The target is a phage protein from an unclassified member of the Ounavirinae.

Target sequence: MLSATEARLKSKAILESKYLGLQSEMQMSIDKAIENGDMTASIYGNFSSQGILHIEKVYTEAGYKVTKNSDLRGEKTITVNW

Starting nanobody, numbered sequentially along the chain: QVQLQESGGGLVQPGGSLRLSCAASGSVSRILAMGWYRQPPGKQREWVATIKQFGTTRYADSVKGRFAISRDNAKNTVYLQMNDLKPEDTAVYYCNAKTRDGESWGQGTQVTVSS

Backbone model:
Amino acid sequence: MLSATEARLKSKAILESKYLGLQSEMQMSIDKAIENGDMTASIYGNFSSQGILHIEKVYTEAGYKVTKNSDLRGEKTITVNW
Amino acid sequence: QVQLQESGGGLVQPGGSLRLSCAASGSVSRILAMGWYRQPPGKQREWVATIKQFGTTRYADSVKGRFAISRDNAKNTVYLQMNDLKPEDTAVYYCNAKTRDGESWGQGTQVTVSS
Repeated sequence: MLSATEARLKSKAILESKYLGLQSEMQMSIDKAIENGDMTASIYGNFSSQGILHIEKVYTEAGYKVTKNSDLRGEKTITVNW
Repeated sequence: QVQLQESGGGLVQPGGSLRLSCAASGSVSRILAMGWYRQPPGKQREWVATIKQFGTTRYADSVKGRFAISRDNAKNTVYLQMNDLKPEDTAVYYCNAKTRDGESWGQGTQVTVSS
């Protein structure tokens, strides 16, 4: 019988796998910001609501402040600050 | 601030090709994406193509397979190669750059596809 703890871990792994590309893009943006001596990094795109929530959770848990904006055309900017 | 300068517009026959250029200057390290929009006569401005800061490209369905967006990072310049041009591609083409604080626009370059 699968425990709830095991079920949560399996679900988390699926979400991490699904959004690896989005997380990699944010990490590249963070690395670029660090290289420039900045404390803010952003990515821009047509992200799904679930993808945005995943990034928000991951980076908030890692200690970043996460904000998001939409442009007039519905595209999203996700920004992290440290 | 990012400043954008378009070039490469003109008059071309149906089936022909043009390459548009957009040179970016100023705070270019803050650019998250660059792209092209167009405004046909009497119509609203519409999205054409985007290239994101790490190279991903996207295209409107109406131009997919005919137009190609690319970037020369050394020159901070984005290109739009337009092939198999049709009369409905006639428009003022605008370069756009996105930063987290907003967006910048060029002044536009006219493309006219006419026999």

All structures and outcomes here are computed predictions, not experimental measurements.

## Round 1: F54 and E103

Q: If the starting design acquires F54->W and E103->N, which way does binding move?

A: Downward, the prediction says. In CDR2, F54 rests on the target's helical M28 and S29. Tryptophan also reaches target E25 and K32 and hydrogen-bonds to S29. In CDR3, however, neutral N103 gives up the salt bridge to target R73, which may outweigh the larger ring's gains.

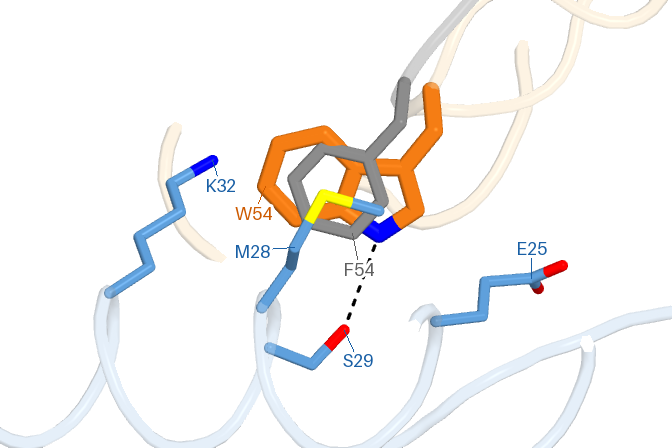
F54->W beside target E25, M28, S29 and K32, with the old side chain gray, the new one orange and target residues blue. Throughout, dashed lines are the polar contacts of just the one model drawn; the text counts only contacts that most of the models share.

## Round 2: I31 and F54

Q: Where does the variant with I31->L and F54->M stand against the working design?

A: Far behind in predicted binding, with no reliable pose. I31 in CDR1 only grazes target K32, while F54 lies against the helix. Flexible methionine may replace a flat ring poorly, though either mutation could be responsible.

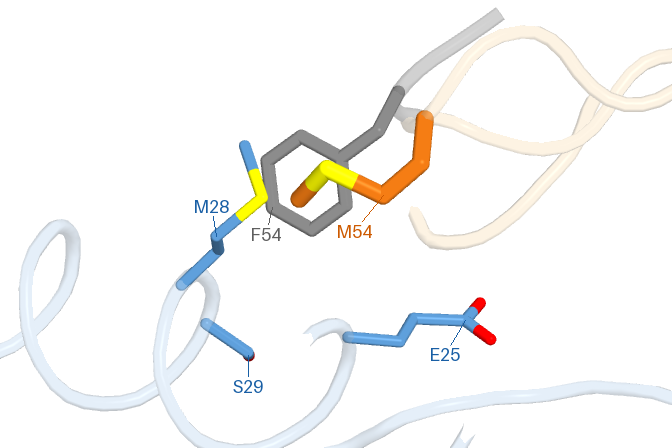
F54->M with target E25, M28 and S29.

## Round 3: S29 and E103

Q: True or false: S29->A with E103->L would impair recognition of the target?

A: True, as modelled. The binder's CDR1 position 29 keeps its hydrogen bond to target K32, which uses the backbone. Leucine at 103 cannot pair with target R73 and finds no lasting contact. Both variants lacking this acid fall behind, suggesting that it helps the starting design.

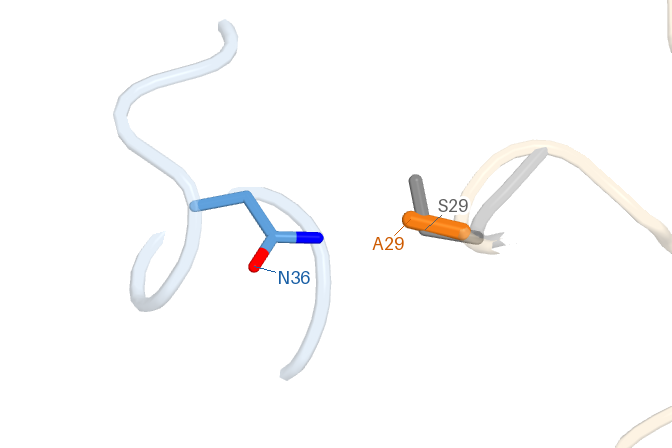
S29->A near target N36.

## Round 4: L32 and R100

Q: What do L32->P and R100->M do to binding?

A: They enhance predicted binding, and this becomes the working design. In CDR1, position 32 shifts from target S42 and Y44 to S42 and I43. In CDR3, R100 lay on target T40 and S42, whereas M100 lies on T40 and T79 and makes a backbone hydrogen bond to N69. Proline may stiffen its loop, and methionine plausibly suits the threonines' methyl groups.

Elsewhere, binder R30 gains a salt bridge to target D38 and framework W47 meets target R73. Binder E103 loses its salt bridge to R73, so that pairing appears dispensable here.

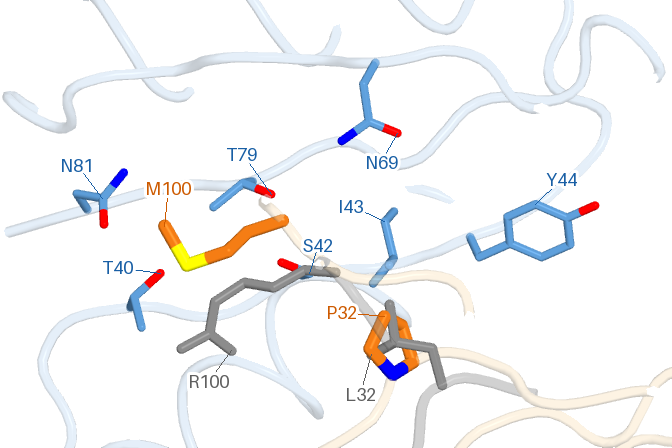
R100->M and L32->P with target T40, S42, I43, Y44, N69 and T79.

## Round 5: R30 and G102

Q: Is the variant with R30->W and G102->T predicted to bind better?

A: No, far worse, and it has no trustworthy pose. R30 in CDR1 contacts target N36 and pairs with D38, while G102 in CDR3 just brushes target N69. A bulky, uncharged ring may fit that polar patch badly, but the two effects are not separated.

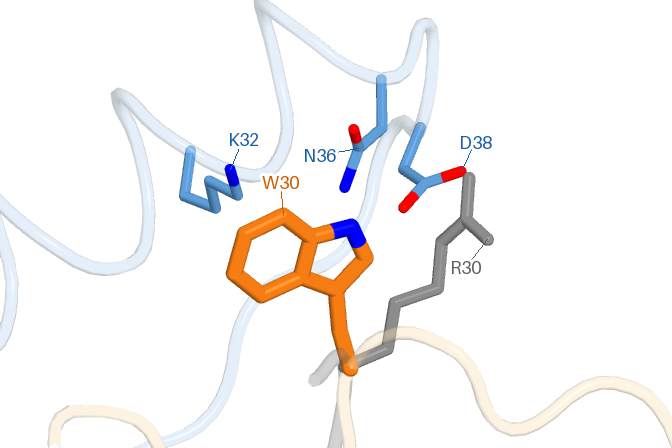
R30->W laid onto the earlier design's pose, with target K32, N36 and D38.

## Round 6: F54 and K98

Q: Do F54->I and K98->H tend to improve or spoil binding?

A: They are expected to spoil it. F54 now covers target M28, S29 and K32, but isoleucine touches only E25. In CDR3, histidine keeps K98's contacts with target Y44 and D71 yet loses the salt bridge to D71. Both the reduced helix coverage and the missing charge could matter.

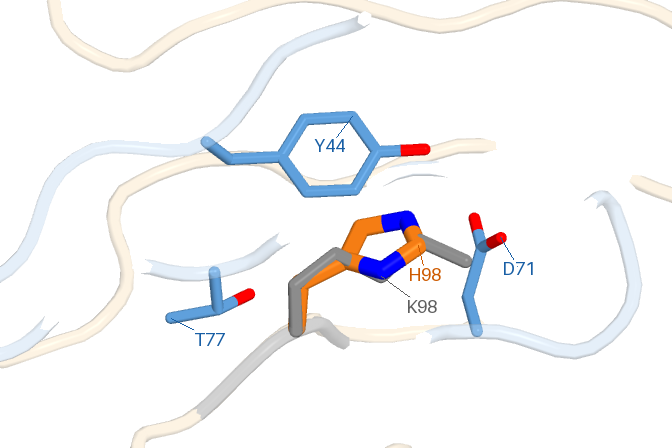
K98->H with target Y44, D71 and T77.

## Round 7: P32 and G102

Q: Suppose the working design takes on P32->L and G102->T. Which way does binding go?

A: Sharply downward in the prediction. Leucine returns to target S42 and Y44, leaving I43, and T102 makes no stable contact. Binder R30 loses target N36 and D38, while binder E103 regains R73. The interface resembles the starting one, suggesting that proline helps set the newer arrangement.

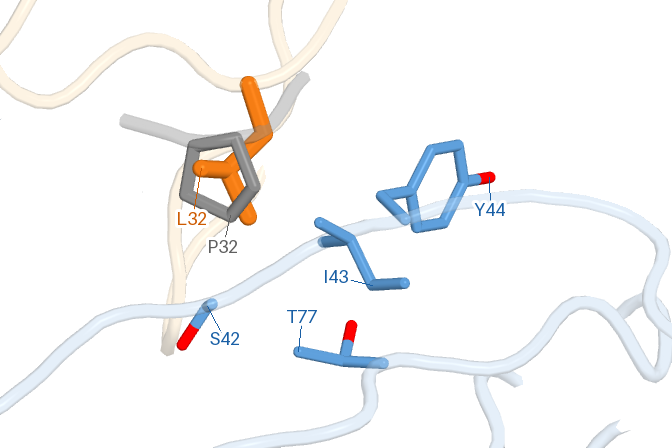
P32->L with target S42, I43, Y44 and T77.

## Round 8: A33 and K52

Q: How does the variant with A33->F and K52->W compare with the working design?

A: It is predicted to trail far behind, without a credible pose. A33 in CDR1 sits against target Y44. K52 in CDR2 forms a salt bridge with target E25 and hydrogen-bonds to the Y44 backbone. Two large rings may crowd this spot, and tryptophan cannot supply lysine's charge.

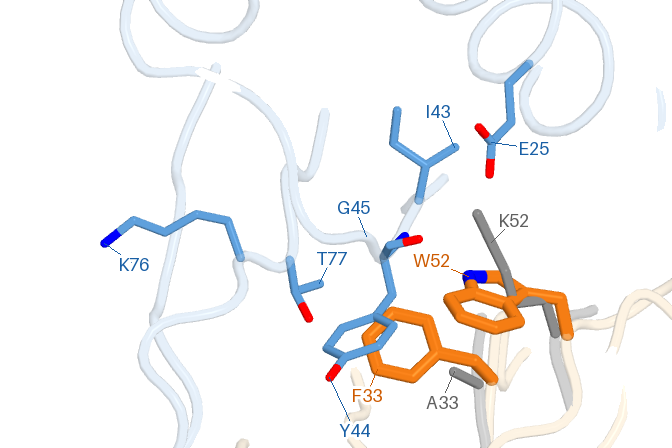
K52->W and A33->F laid onto the earlier design's pose, with target E25, I43, Y44 and G45.

## Round 9: A33 and R58

Q: A33->S with R58->P would impair recognition. True?

A: True, and severely, according to the prediction, which finds no dependable pose. Serine puts a hydroxyl where alanine's methyl meets target Y44. R58 in CDR2 sits near the like-charged target R73 but pairs with E75. Proline removes that pairing and may distort the binder's strand.

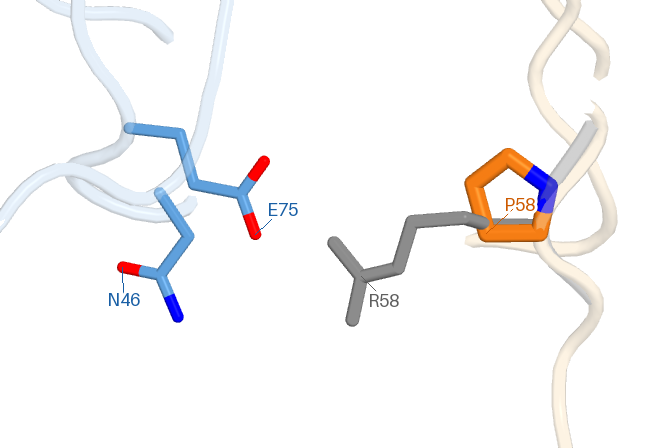
R58->P laid onto the earlier design's pose, with target N46 and E75.

## Round 10: K98 and G102

Q: What effect do K98->L and G102->Q have on binding?

A: They greatly impair predicted binding. Leucine keeps target Y44 and D71 and adds S70 and T77, while Q102 makes a backbone hydrogen bond to target N69. But the D71 salt bridge disappears, as does the one between binder K52 and target E25. Extra packing seems a poor trade for these charge pairs.

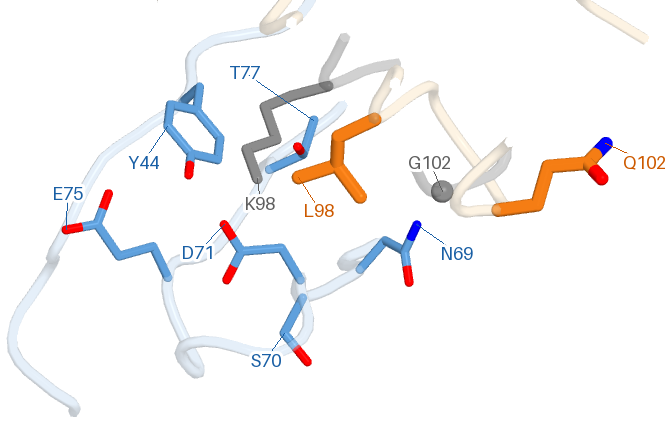
K98->L and G102->Q with target Y44, N69, S70, D71 and T77.

## Round 11: K52 and M100

Q: Do K52->Y and M100->R make the better predicted binder?

A: No, a much worse one, with no convincing pose. Tyrosine cannot form K52's salt bridge to target E25, and arginine replaces the methionine lying on target T40 and T79. The starting design docks with R100, which casts suspicion on losing K52 without proving the case.

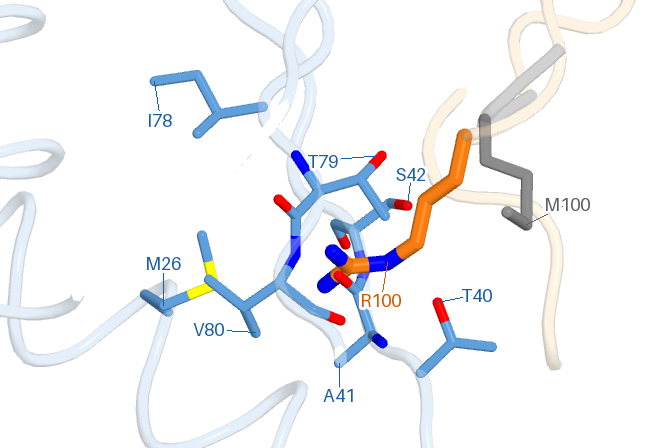
M100->R laid onto the earlier design's pose, with target T40, S42 and T79.

## Round 12: R30 and A33

Q: Would R30->Y and A33->L help or harm binding?

A: They are predicted to harm it badly, and the pose becomes uncertain. An aromatic ring again replaces the binder's arginine beside target N36 and D38. Leucine also needs much more room than alanine against target Y44, so either site may be crowded.

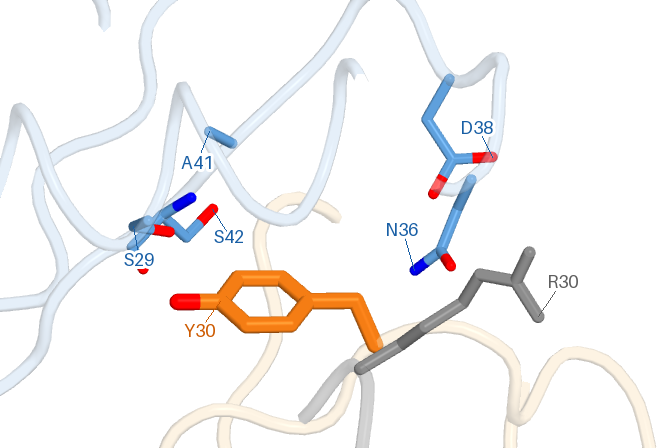
R30->Y laid onto the earlier design's pose, with target N36, D38 and S42.

## Round 13: M100 and G102

Q: If M100->P and G102->T are introduced, where does binding head?

A: Probably nowhere: predicted binding stays about flat, and the working design is kept. Proline no longer reaches target T40 but retains T79 and the backbone hydrogen bond to N69. T102 skims N69 much as glycine does. Its tolerance here suggests that the accompanying mutations mattered more in rounds 5 and 7.

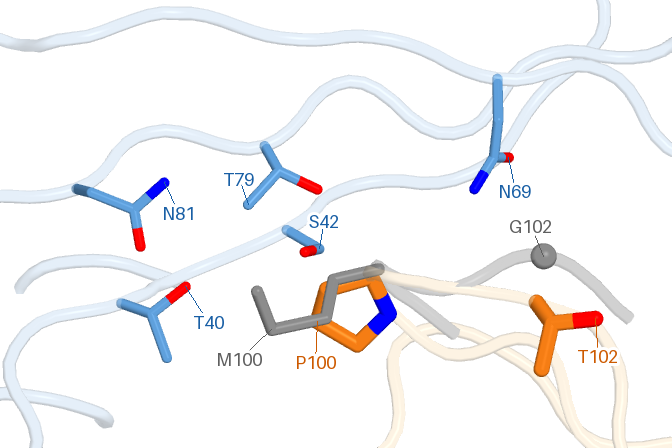
M100->P and G102->T with target T40, N69 and T79.

## Round 14: F54 and R58

Q: Where do F54->E and R58->Y place the binder relative to the working design?

A: Far behind, as computed, with no settled pose. Glutamate brings a negative charge to the ring's site on target M28, S29 and K32, near the acidic E25. Tyrosine removes R58's pairing with target E75. Either could undermine CDR2.

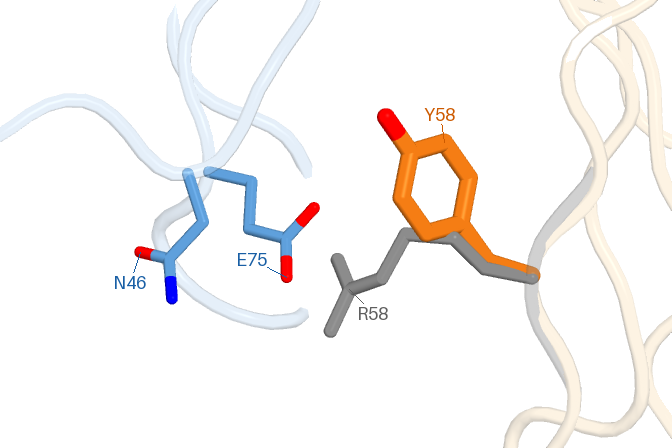
R58->Y laid onto the earlier design's pose, with target N46 and E75.

## Round 15: A33 and M100

Q: Is it true that A33->V with M100->T would impair recognition?

A: Yes, heavily in the prediction, and no reliable pose emerges. Valine adds bulk against target Y44, while threonine shortens the side chain lying on target T40 and T79. Since position 100 accepts proline, lost length seems an incomplete explanation. Every A33 replacement has fared badly, though always alongside another mutation.

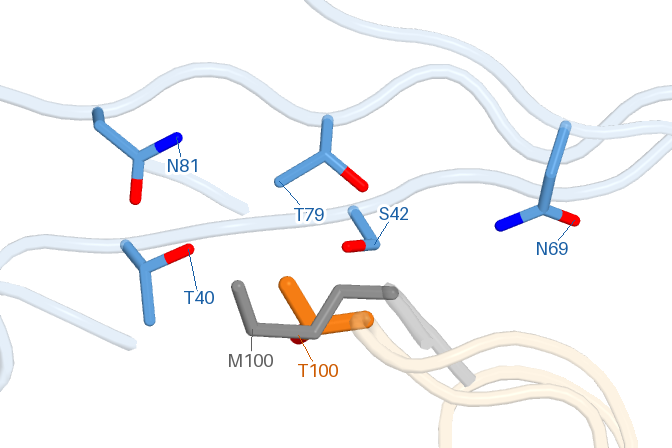
M100->T laid onto the earlier design's pose, with target T40, N69 and T79.

## Round 16: S29 and R30

Q: How do S29->K and R30->K affect binding?

A: They enhance predicted binding, and both are carried forward. Binder position 29 has no lasting contact before or after. K30 gives up target N36 and the D38 salt bridge and only grazes T40. Meanwhile, Q53 in CDR2 gains hydrogen bonds to target S29 and the S42 backbone.

The mutated residues' own contacts do not explain the gain. With the D38 pairing dispensable, the aromatics at binder position 30 may have suffered from bulk or from their partner mutations.

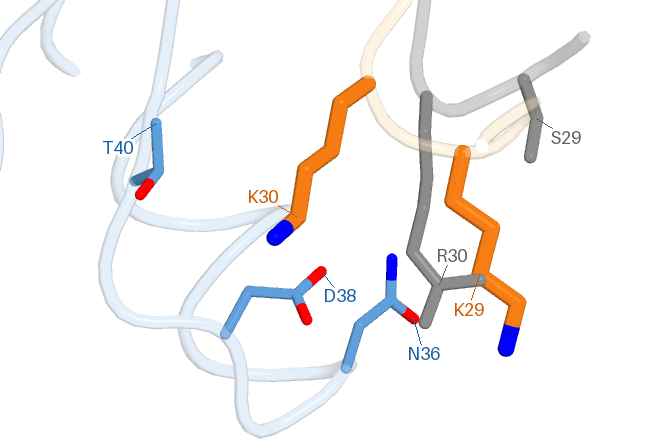
R30->K and S29->K with target N36, D38 and T40.

## The resulting design

The best design comes from round 16 and carries S29->K, R30->K, L32->P and R100->M. It has a confidently modelled interface and is predicted to bind far better than the start.

Final sequence: QVQLQESGGGLVQPGGSLRLSCAASGSVKKIPAMGWYRQPPGKQREWVATIKQFGTTRYADSVKGRFAISRDNAKNTVYLQMNDLKPEDTAVYYCNAKTMDGESWGQGTQVTVSS

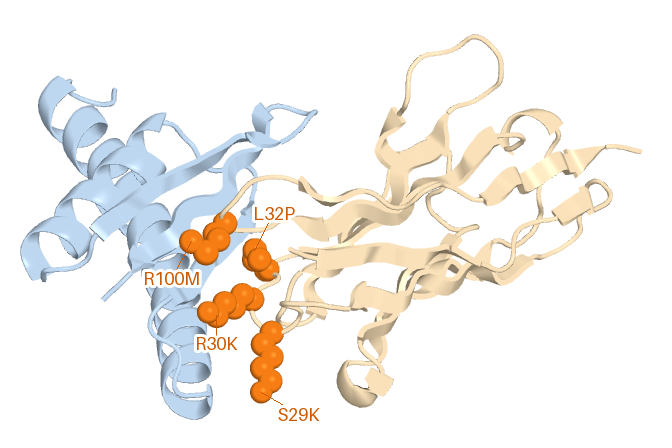
The whole final complex, with the target pale blue, the binder pale orange and side chains that differ from the start as orange spheres.

## What this target wants

Because the mutations came in pairs, preferences at single positions are inferences. On the target's strands, the predictions favor binder P32 against S42, I43 and Y44, with a small A33 beside Y44. Position 100 suits methionine or proline, touching target T79 and bonding to N69 through the backbone. On the target's helix, they favor F54 over M28, S29 and K32, with binder Q53 hydrogen-bonding nearby.

They also favor three positive binder residues facing target acids: K52 with E25, R58 with E75 and K98 with D71. Framework Y37, W47 and W105 surround the target's L72 and R73 loop, which binder E103 also contacts. Lysines suit binder positions 29 and 30, for unclear reasons.

The predictions argue against removing those three charge pairs, replacing A33 or F54, restoring leucine at 32, or putting aromatics at 30. Added packing does not appear to make up for a lost charge pair at the heart of this interface.